The target is UPF0235 protein EPN55_01985, from Gammaproteobacteria.

Target sequence: MDACALSTDAWWRRDGADIVLQVLVQPRASRERFGEVVGDRIKVSLTAAPVEGAANEALRAFLAKQFGVPKSRVLLESGETGRRKRVRIEGPTKLPSALGAAG

Starting nanobody (VHH), numbered sequentially along the chain: EVQLVESGGGLVQPGRSLTLSCAASGFTVSKYSMTWYRQAPGKQRELVAFIVNRGAIAADSVKGRFTISRDNAKNSIYLQMNSLRPEDTALYYCAAQPIRRYRGGTSTEYWGQGTQVTVSS

Co-folded model of the target and the binder:
């Protein structure tokens, strides 16, 4: 029995030494930032054009900076061709304040 | 059976310090990813700090004030909380997850019942 009634709507979860994120990418923004949580995803604004390779690289760079890892430790596990993406951060060294964000 | 038991919570005035403890049984804390979470009523849970292998990290929101540590001899982890503020008021709980050898998949996360910290003048 789970004695702690934790929310299951989180856009992020711990997985061993990693953190796994559910994101909704918003390209063509005026600045890069974490946005609002919608359901089980957090919006991530990117300044990159909505071209699939450019948006993915911008997302990797943004998350790498936020979690203090090189881009090679930001792994796109699903959603390569859509706005909805699952991203793994291997061994983060920073924990951005957005990890307490509510939708 | 895996158990996590938190203690050390209480009512304190702003600016004071508390140390939370999480005693583990059924597994060895050094072989797990150990995490402190907190959750205030009506709010989403917040990742406060975690310790895995030899790395300890606190969230940016508490960095410089909170420190996670591990005592392998007592099979316990701790959260040292300094310069407490009213916004730190929450149920604090620890969690444990096996350290994975591969990327991908999901590990079971075990949680304790939590200890309440209330910061109020």
């Amino acid at each position: 029995m789970d004695a702690c009634a934790l929310s299951t709507d989180a856009w992020w979860r711990r997985d061993g030494a990693d953190i796994v994120l559910q994101v909704l990418v918003q390209p063509r923004a005026s600045r890069e930032r974490f946005g609002e949580v919608v359901g089980d995803r957090i919006k991530v604004s990117l300044t990159a054009a909505p071209v699939e390779g450019a948006a993915n690289e911008a997302l990797r760079a943004f998350l790498a900076k936020q979690f203090g890892v090189p881009k090679s430790r930001v792994l796109l596990e699903s959603g390569e061709t859509g706005r909805r993406k699952r991203v793994r951060i291997e061994g983060p060294t920073k924990l951005p304040s957005a990890l307490g964000a509510a939708g | 059976e895996v158990q996590l038991v938190e203690s050390g919570g209480g009512l304190v005035q702003p600016g004071r310090s508390l140390t939370l403890s999480c005693a583990a049984s059924g597994f060895t804390v050094s072989k797990y990813s150990m995490t402190w979470y907190r959750q205030a009523p009506g709010k989403q849970r917040e990742l406060v700090a975690f310790i895995v292998n030899r790395g300890a990290i606190a969230a940016d929101s508490v960095k410089g004030r909170f420190t996670i540590s591990r005592d392998n001899a007592k099979n316990s982890i701790y959260l040292q909380m300094n310069s407490l503020r009213p916004e730190d008021t929450a149920l604090y709980y620890c969690a444990a997850q096996p350290i994975r050898r591969y990327r991908g998949g999901t590990s079971t996360e075990y949680w304790g019942q939590g200890t309440q910290v209330t910061v109020s003048s």

All structures and binding effects described here are computed predictions, and none has been measured.

Round 1 makes the swap T106Y in the binder's CDR3, and predicted affinity rises. The threonine only grazes target R13, whereas the tyrosine rests against target R13, D15 and V20. Next door, binder S107 gains a backbone hydrogen bond to target D15. A broad aromatic ring probably covers a stretch of strand that the short threonine cannot reach. This design becomes the incumbent, the best so far and the base for the next swap.

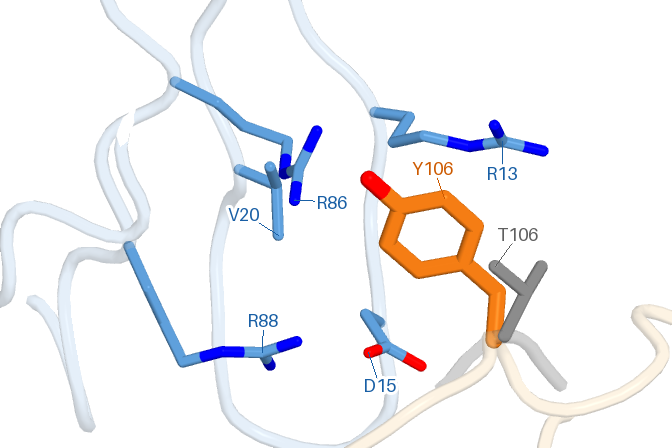
T106Y beside target R13, D15 and V20, with the old side chain gray, the new one orange and target residues blue. Only one of the repeated predictions is pictured each time, with dashes for its possible hydrogen bonds; the text follows the consensus of the predictions, so the two can differ.

Round 2 tries A59W in CDR2, which gives a poorer predicted binder. The alanine lightly brushes target L95; the tryptophan lies against target G100, and the pose shifts. New contacts appear, including a salt bridge from binder E109 to target R14, but binder Y37, Q97 and Y106 stop packing against target W12, D15 and R13, respectively. Accommodating the large ring seems to cost more than it returns, and the incumbent stays.

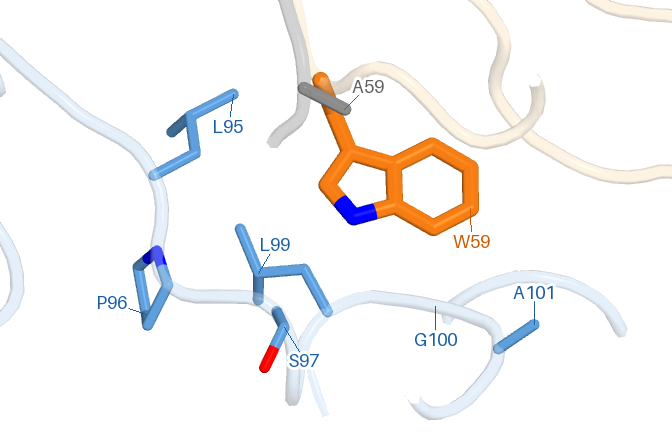
A59W with target L95, P96, S97, L99 and G100.

Round 3 introduces I57V in CDR2 and is predicted to boost binding. The isoleucine contacts target T93 and L95. The valine keeps both and adds K94 between them, although binder W111 loses its contact with target L6. Valine is branched like isoleucine but one carbon smaller, which may let it sit more snugly along this target loop. I57V joins T106Y in the incumbent.

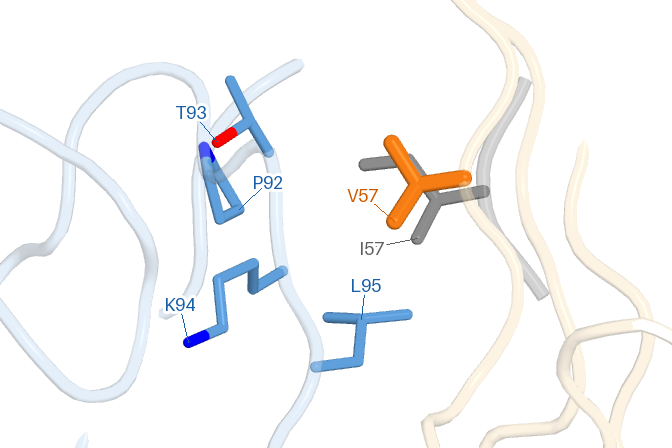
I57V with target P92, T93, K94 and L95.

Round 4 applies A59W to this updated incumbent, and the calculation disfavors it. In place of alanine's faint contact with target L95, the tryptophan meets target S97 and G100, while binder L47 picks up target L95. However, binder R54 now comes close to target R73, and repulsion between these positive charges may offset the added packing. The swap is dropped.

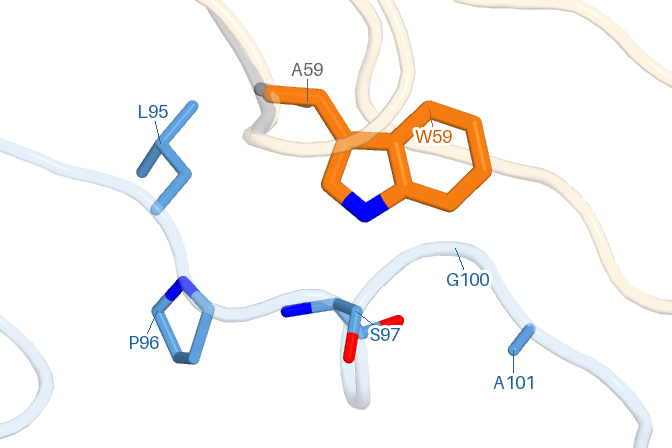
A59W with target L95, P96, S97, G100 and A101.

Round 5 tests F50W in CDR2, and predicted affinity falls. The phenylalanine sits against target R14, P92 and L95. The tryptophan retains these and extends to target A17, D18 and I19, and other binder residues gain contacts with target R14. Yet binder Y106 loses target V20, and binder S107 loses its backbone hydrogen bond to target D15. The larger ring may unsettle CDR3, so a swap has to be judged across the whole interface. F50 remains.

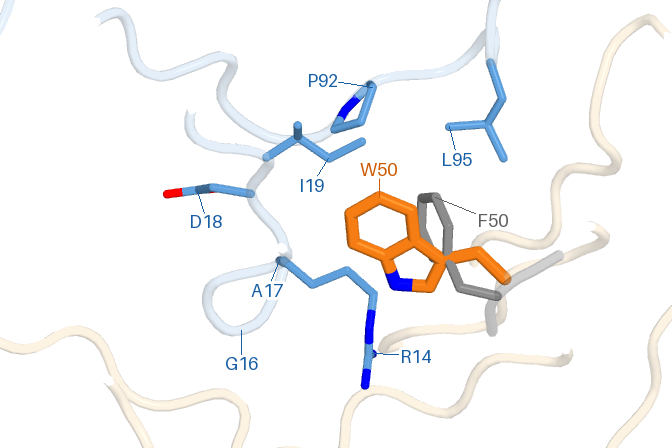
F50W among target R14, A17, D18, I19, P92 and L95.

Round 6 combines Y106P/S107A in CDR3, a pair predicted to be deleterious. Where the tyrosine spans target R13, D15 and V20, the proline reaches only R13. The alanine makes no lasting target contact, so the backbone hydrogen bond from position 107 to target D15 disappears. Lost aromatic surface and a loop reshaped by proline are both plausible causes, but the two swaps cannot be judged separately. Neither is kept.

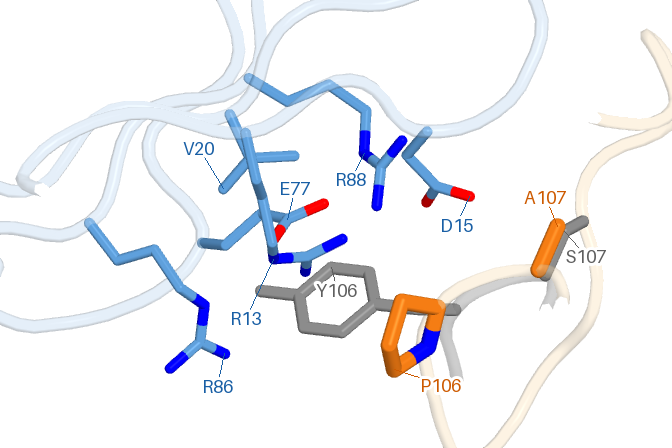
Y106P/S107A with target R13, D15 and V20.

Round 7 places Q97L in CDR3 and is predicted to diminish binding. The binder's glutamine hydrogen-bonds to the backbone of target R14 and G16 and lies along R14, D15 and G16. The leucine merely rests on R14, and binder S33, F50 and Y106 also lose some packing. Leucine is similar in size but has no polar group, suggesting that the amide is what suits this stretch of target backbone. The incumbent keeps Q97.

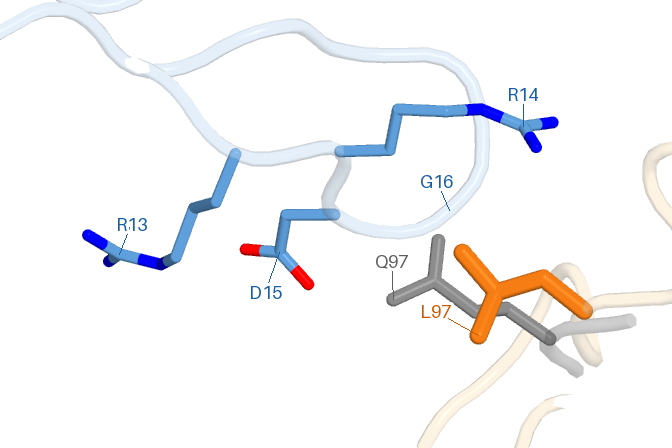
Q97L with target R13, R14, D15 and G16.

Round 8 makes A58T in CDR2, which is predicted to be roughly neutral. Alanine and threonine alike only skim target L95, and a new contact between binder L47 and that leucine brings no clear advantage. The side chain at position 58 appears to contribute little, so the incumbent is unchanged.

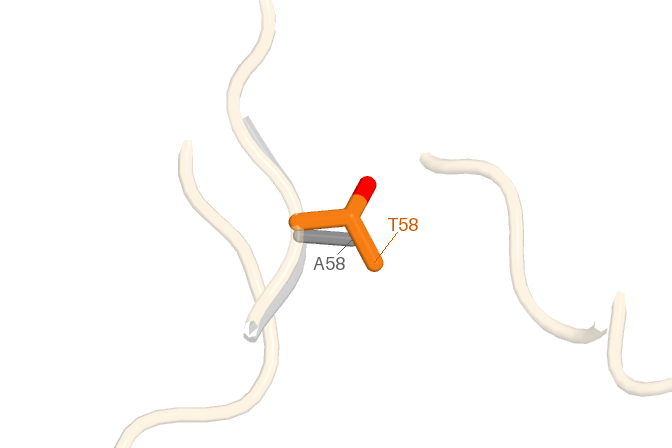
A58T, with no target residue near enough to be drawn.

Round 9 pairs swaps in CDR2 and CDR3, V57Y/G105P, and yields a far poorer predicted binder. In the incumbent, V57 lies along target T93, K94 and L95, while G105 just brushes target D15. The variant cannot be placed reliably on the target, so there are no new contacts to interpret. Tyrosine might crowd the target loop and proline might distort CDR3, but both ideas are conjecture. The pair is discarded.

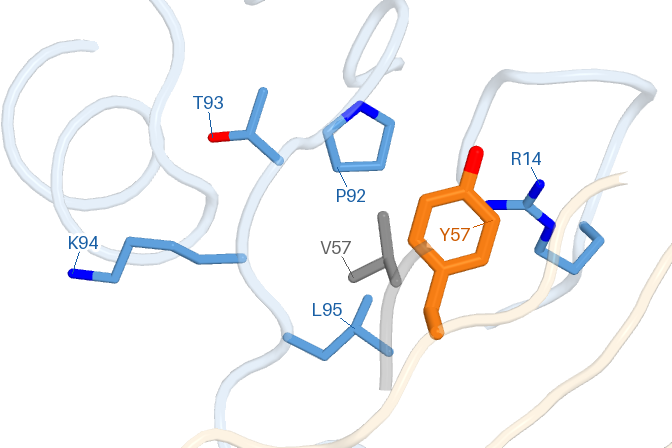
V57Y with target R14, P92, T93, K94 and L95.

Round 10 takes G105P alone, and predicted affinity falls. The glycine's marginal contact with target D15 gives way to no stable contact at all, too small a change to explain the result. Glycine can adopt backbone angles forbidden to proline, and CDR3 may need that freedom. The drop is smaller than in round 9, which suggests that V57Y adds harm in that pair. G105 stays.

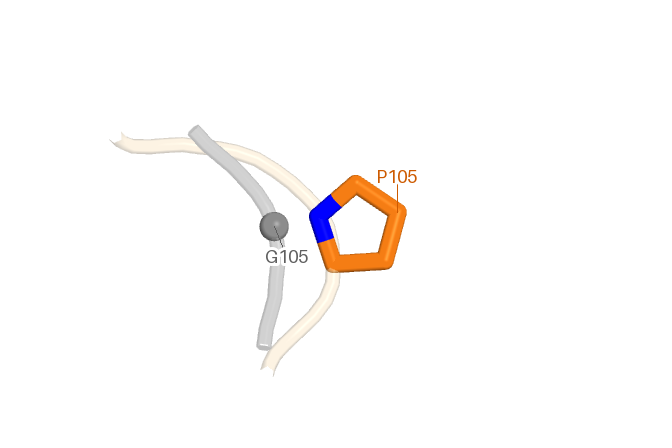
G105P with the old binder laid onto the new pose and no target residue close enough to show.

Round 11 turns to CDR1 with S33A, which is disfavored by the calculation. The serine hydrogen-bonds to target R14 and to the backbone of target G16. The alanine still touches G16 but makes neither bond, and binder S107 loses its backbone bond to target D15. Since the two side chains differ only by a hydroxyl, that group is probably what makes serine useful here. S33 is retained.

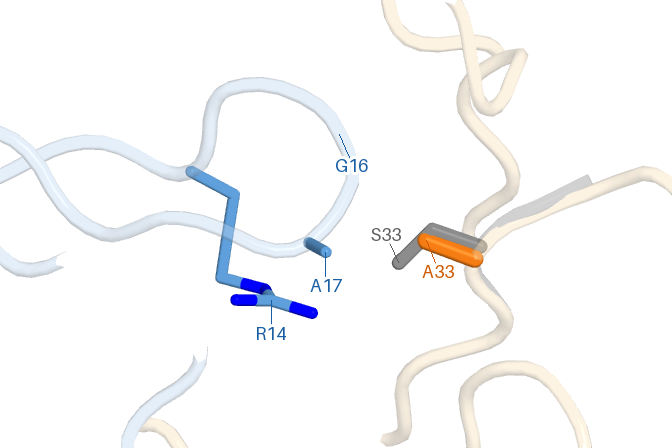
S33A with target R14, G16 and A17.

Round 12 tries A59W/S107N, and the result is a better predicted binder. Where alanine hardly reaches target L95, the tryptophan now lies against target L95, S97 and G100 and hydrogen-bonds to the backbone of P96 and S97. The asparagine preserves the backbone bond to target D15 and adds another hydrogen bond to it. Binder S61 gains a hydrogen bond to target S97, and binder L47 and D60 gain packing against target L95, while binder E46 and Y106 let go of target G100 and V20, respectively.

Both swaps enter the incumbent. A59W alone loses on the same background in round 4, so S107N is what separates the two outcomes. Without a test of S107N alone, it is unclear whether the asparagine helps the tryptophan settle or simply outweighs its cost.

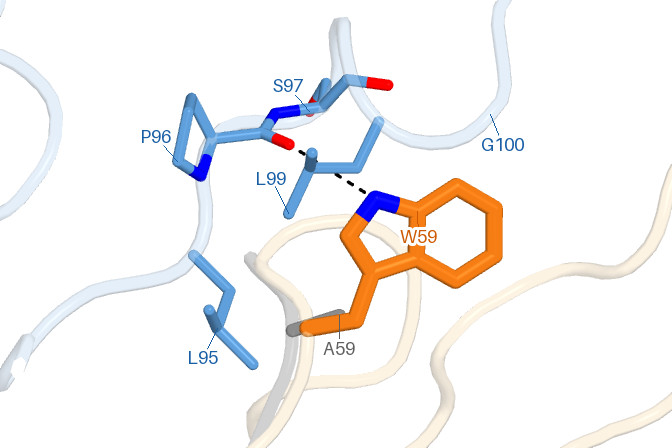
A59W with target L95, P96, S97, L99 and G100.

Round 13 introduces G55S in CDR2, which is predicted to be beneficial. Neither glycine nor serine holds a persistent contact with the target, and elsewhere binder Q97 stops packing against target R14. The contacts do not explain the gain, though serine might steady CDR2 by limiting backbone flexibility. G55S is carried forward.

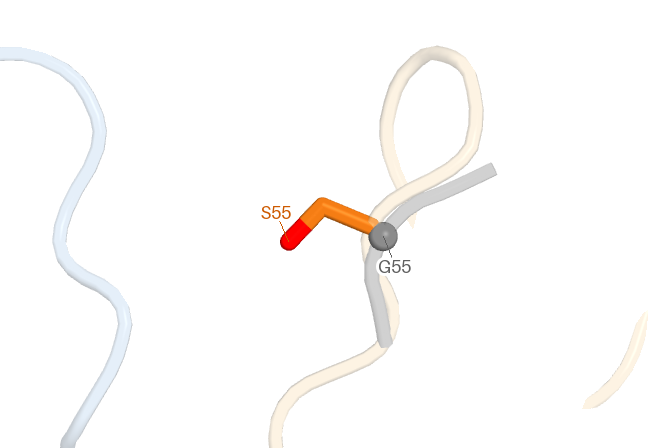
G55S, with no target residue within drawing range.

Round 14 tests W59F, and predicted affinity falls sharply. The phenylalanine contacts target P96, S97 and L99 in place of L95, S97 and G100. The tryptophan's hydrogen bonds to the target backbone vanish, as does the bond from binder S61 to target S97. Phenylalanine is smaller and lacks a ring NH, so aromatic character alone seems insufficient in this arrangement. The incumbent keeps W59.

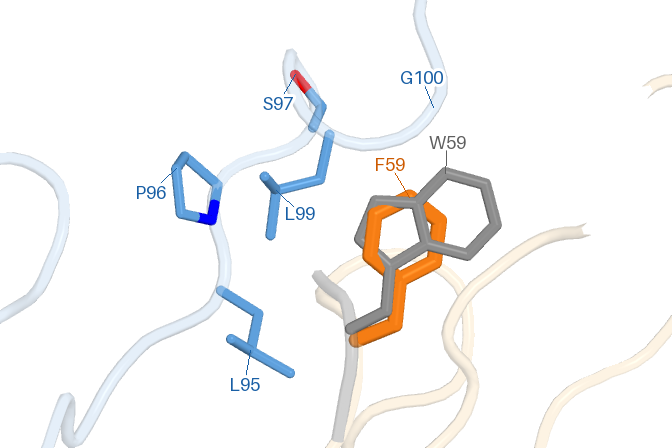
W59F with target L95, P96, S97, L99 and G100.

Round 15 combines S33Y/Y106V and is strongly disfavored by the calculation. The binder adopts a different pose. Position 33 gives up its hydrogen bonds to target R14 and G16; the tyrosine instead contacts target A17, G91 and P92, bonding to the backbone of the latter two. At position 106, the valine has no consistent contact to replace the ring's hold on target R13 and D15. Either swap, or both, could drive the rearrangement, and neither is adopted.

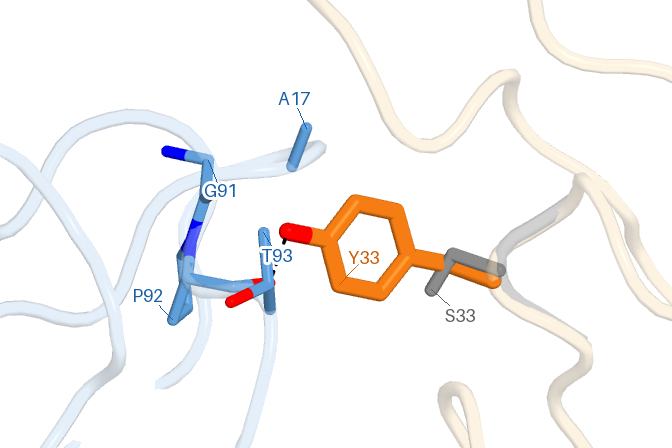
S33Y with target A17, G91, P92 and T93, the old binder laid onto the new pose.

Round 16 makes V52Y/W59Y in CDR2, which is predicted to diminish binding greatly. Binder Y52 touches target A17 just as the valine does, gaining no partner for its extra bulk. Binder Y59 lies against target P96, S97 and L99, like the phenylalanine of round 14, but does hydrogen-bond to the backbone of target S97 and G100. Binder S61 loses its bond to target S97, and binder N107 loses a bond to target D15. Tryptophan's shape may matter beyond its hydrogen bonding, although V52Y could share the blame. The incumbent stands.

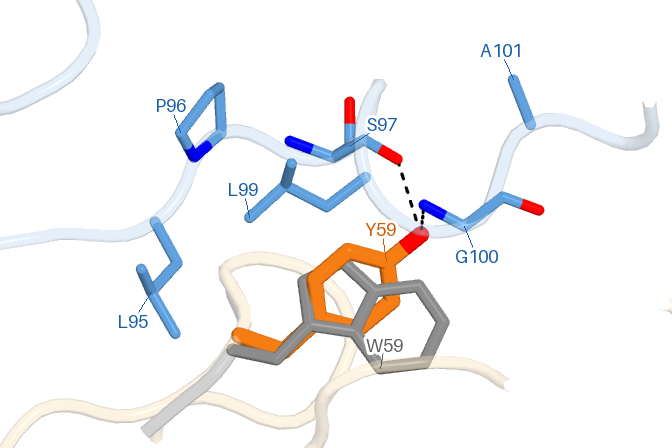
W59Y with target L95, P96, S97, L99 and G100.

The best design overall is the incumbent from round 13, carrying G55S/I57V/A59W/T106Y/S107N. It is a far better predicted binder than the starting nanobody, and its interface is modelled with confidence.

Final sequence: EVQLVESGGGLVQPGRSLTLSCAASGFTVSKYSMTWYRQAPGKQRELVAFIVNRSAVAWDSVKGRFTISRDNAKNSIYLQMNSLRPEDTALYYCAAQPIRRYRGGYNTEYWGQGTQVTVSS

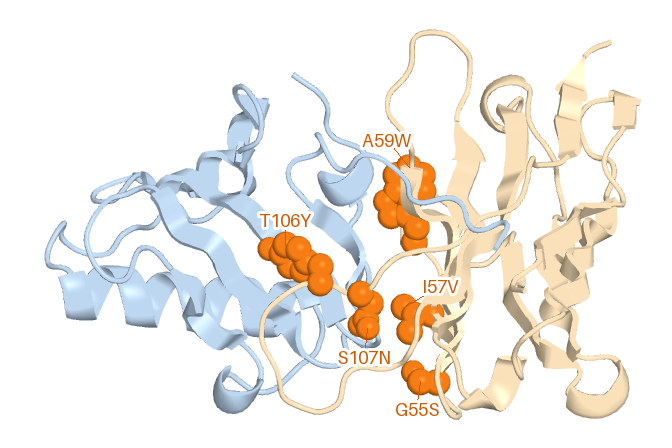
The whole final complex, with the target pale blue, the binder pale orange and the side chains that differ from the start as orange spheres.

The predictions favor a binder that holds two stretches of this target at once. The first, from target W12 to A17, rewards well-placed polar groups. On the binder, these are a small hydroxyl at position 33 for target R14 and G16, a glutamine at 97 for the backbone of the same residues, and, in company with W59, an asparagine at 107 for target D15. A tyrosine at binder position 106 covers target R13 and D15, while the binder's framework residues Y37 and L47, never varied, lie against target W12 and R14.

The second stretch, from target P92 to G100 and centered on L95, favors hydrophobic side chains of a fitting size. Phenylalanine is preferred to tryptophan at binder position 50, and valine to isoleucine at 57. At 59, tryptophan is favored only alongside N107, and there it is much preferred to phenylalanine. Binder D60 and S61 add hydrogen bonds to target L95 and S97, respectively. Away from direct contact, serine is favored over glycine at binder position 55.

The calculations argue against removing the polar groups at binder positions 33 and 97, placing proline at 105, and making the pairs Y106P/S107A, V57Y/G105P, S33Y/Y106V and V52Y/W59Y. They also caution against adding bulk just to touch more of the target, since new contacts on one stretch can come at the expense of the other.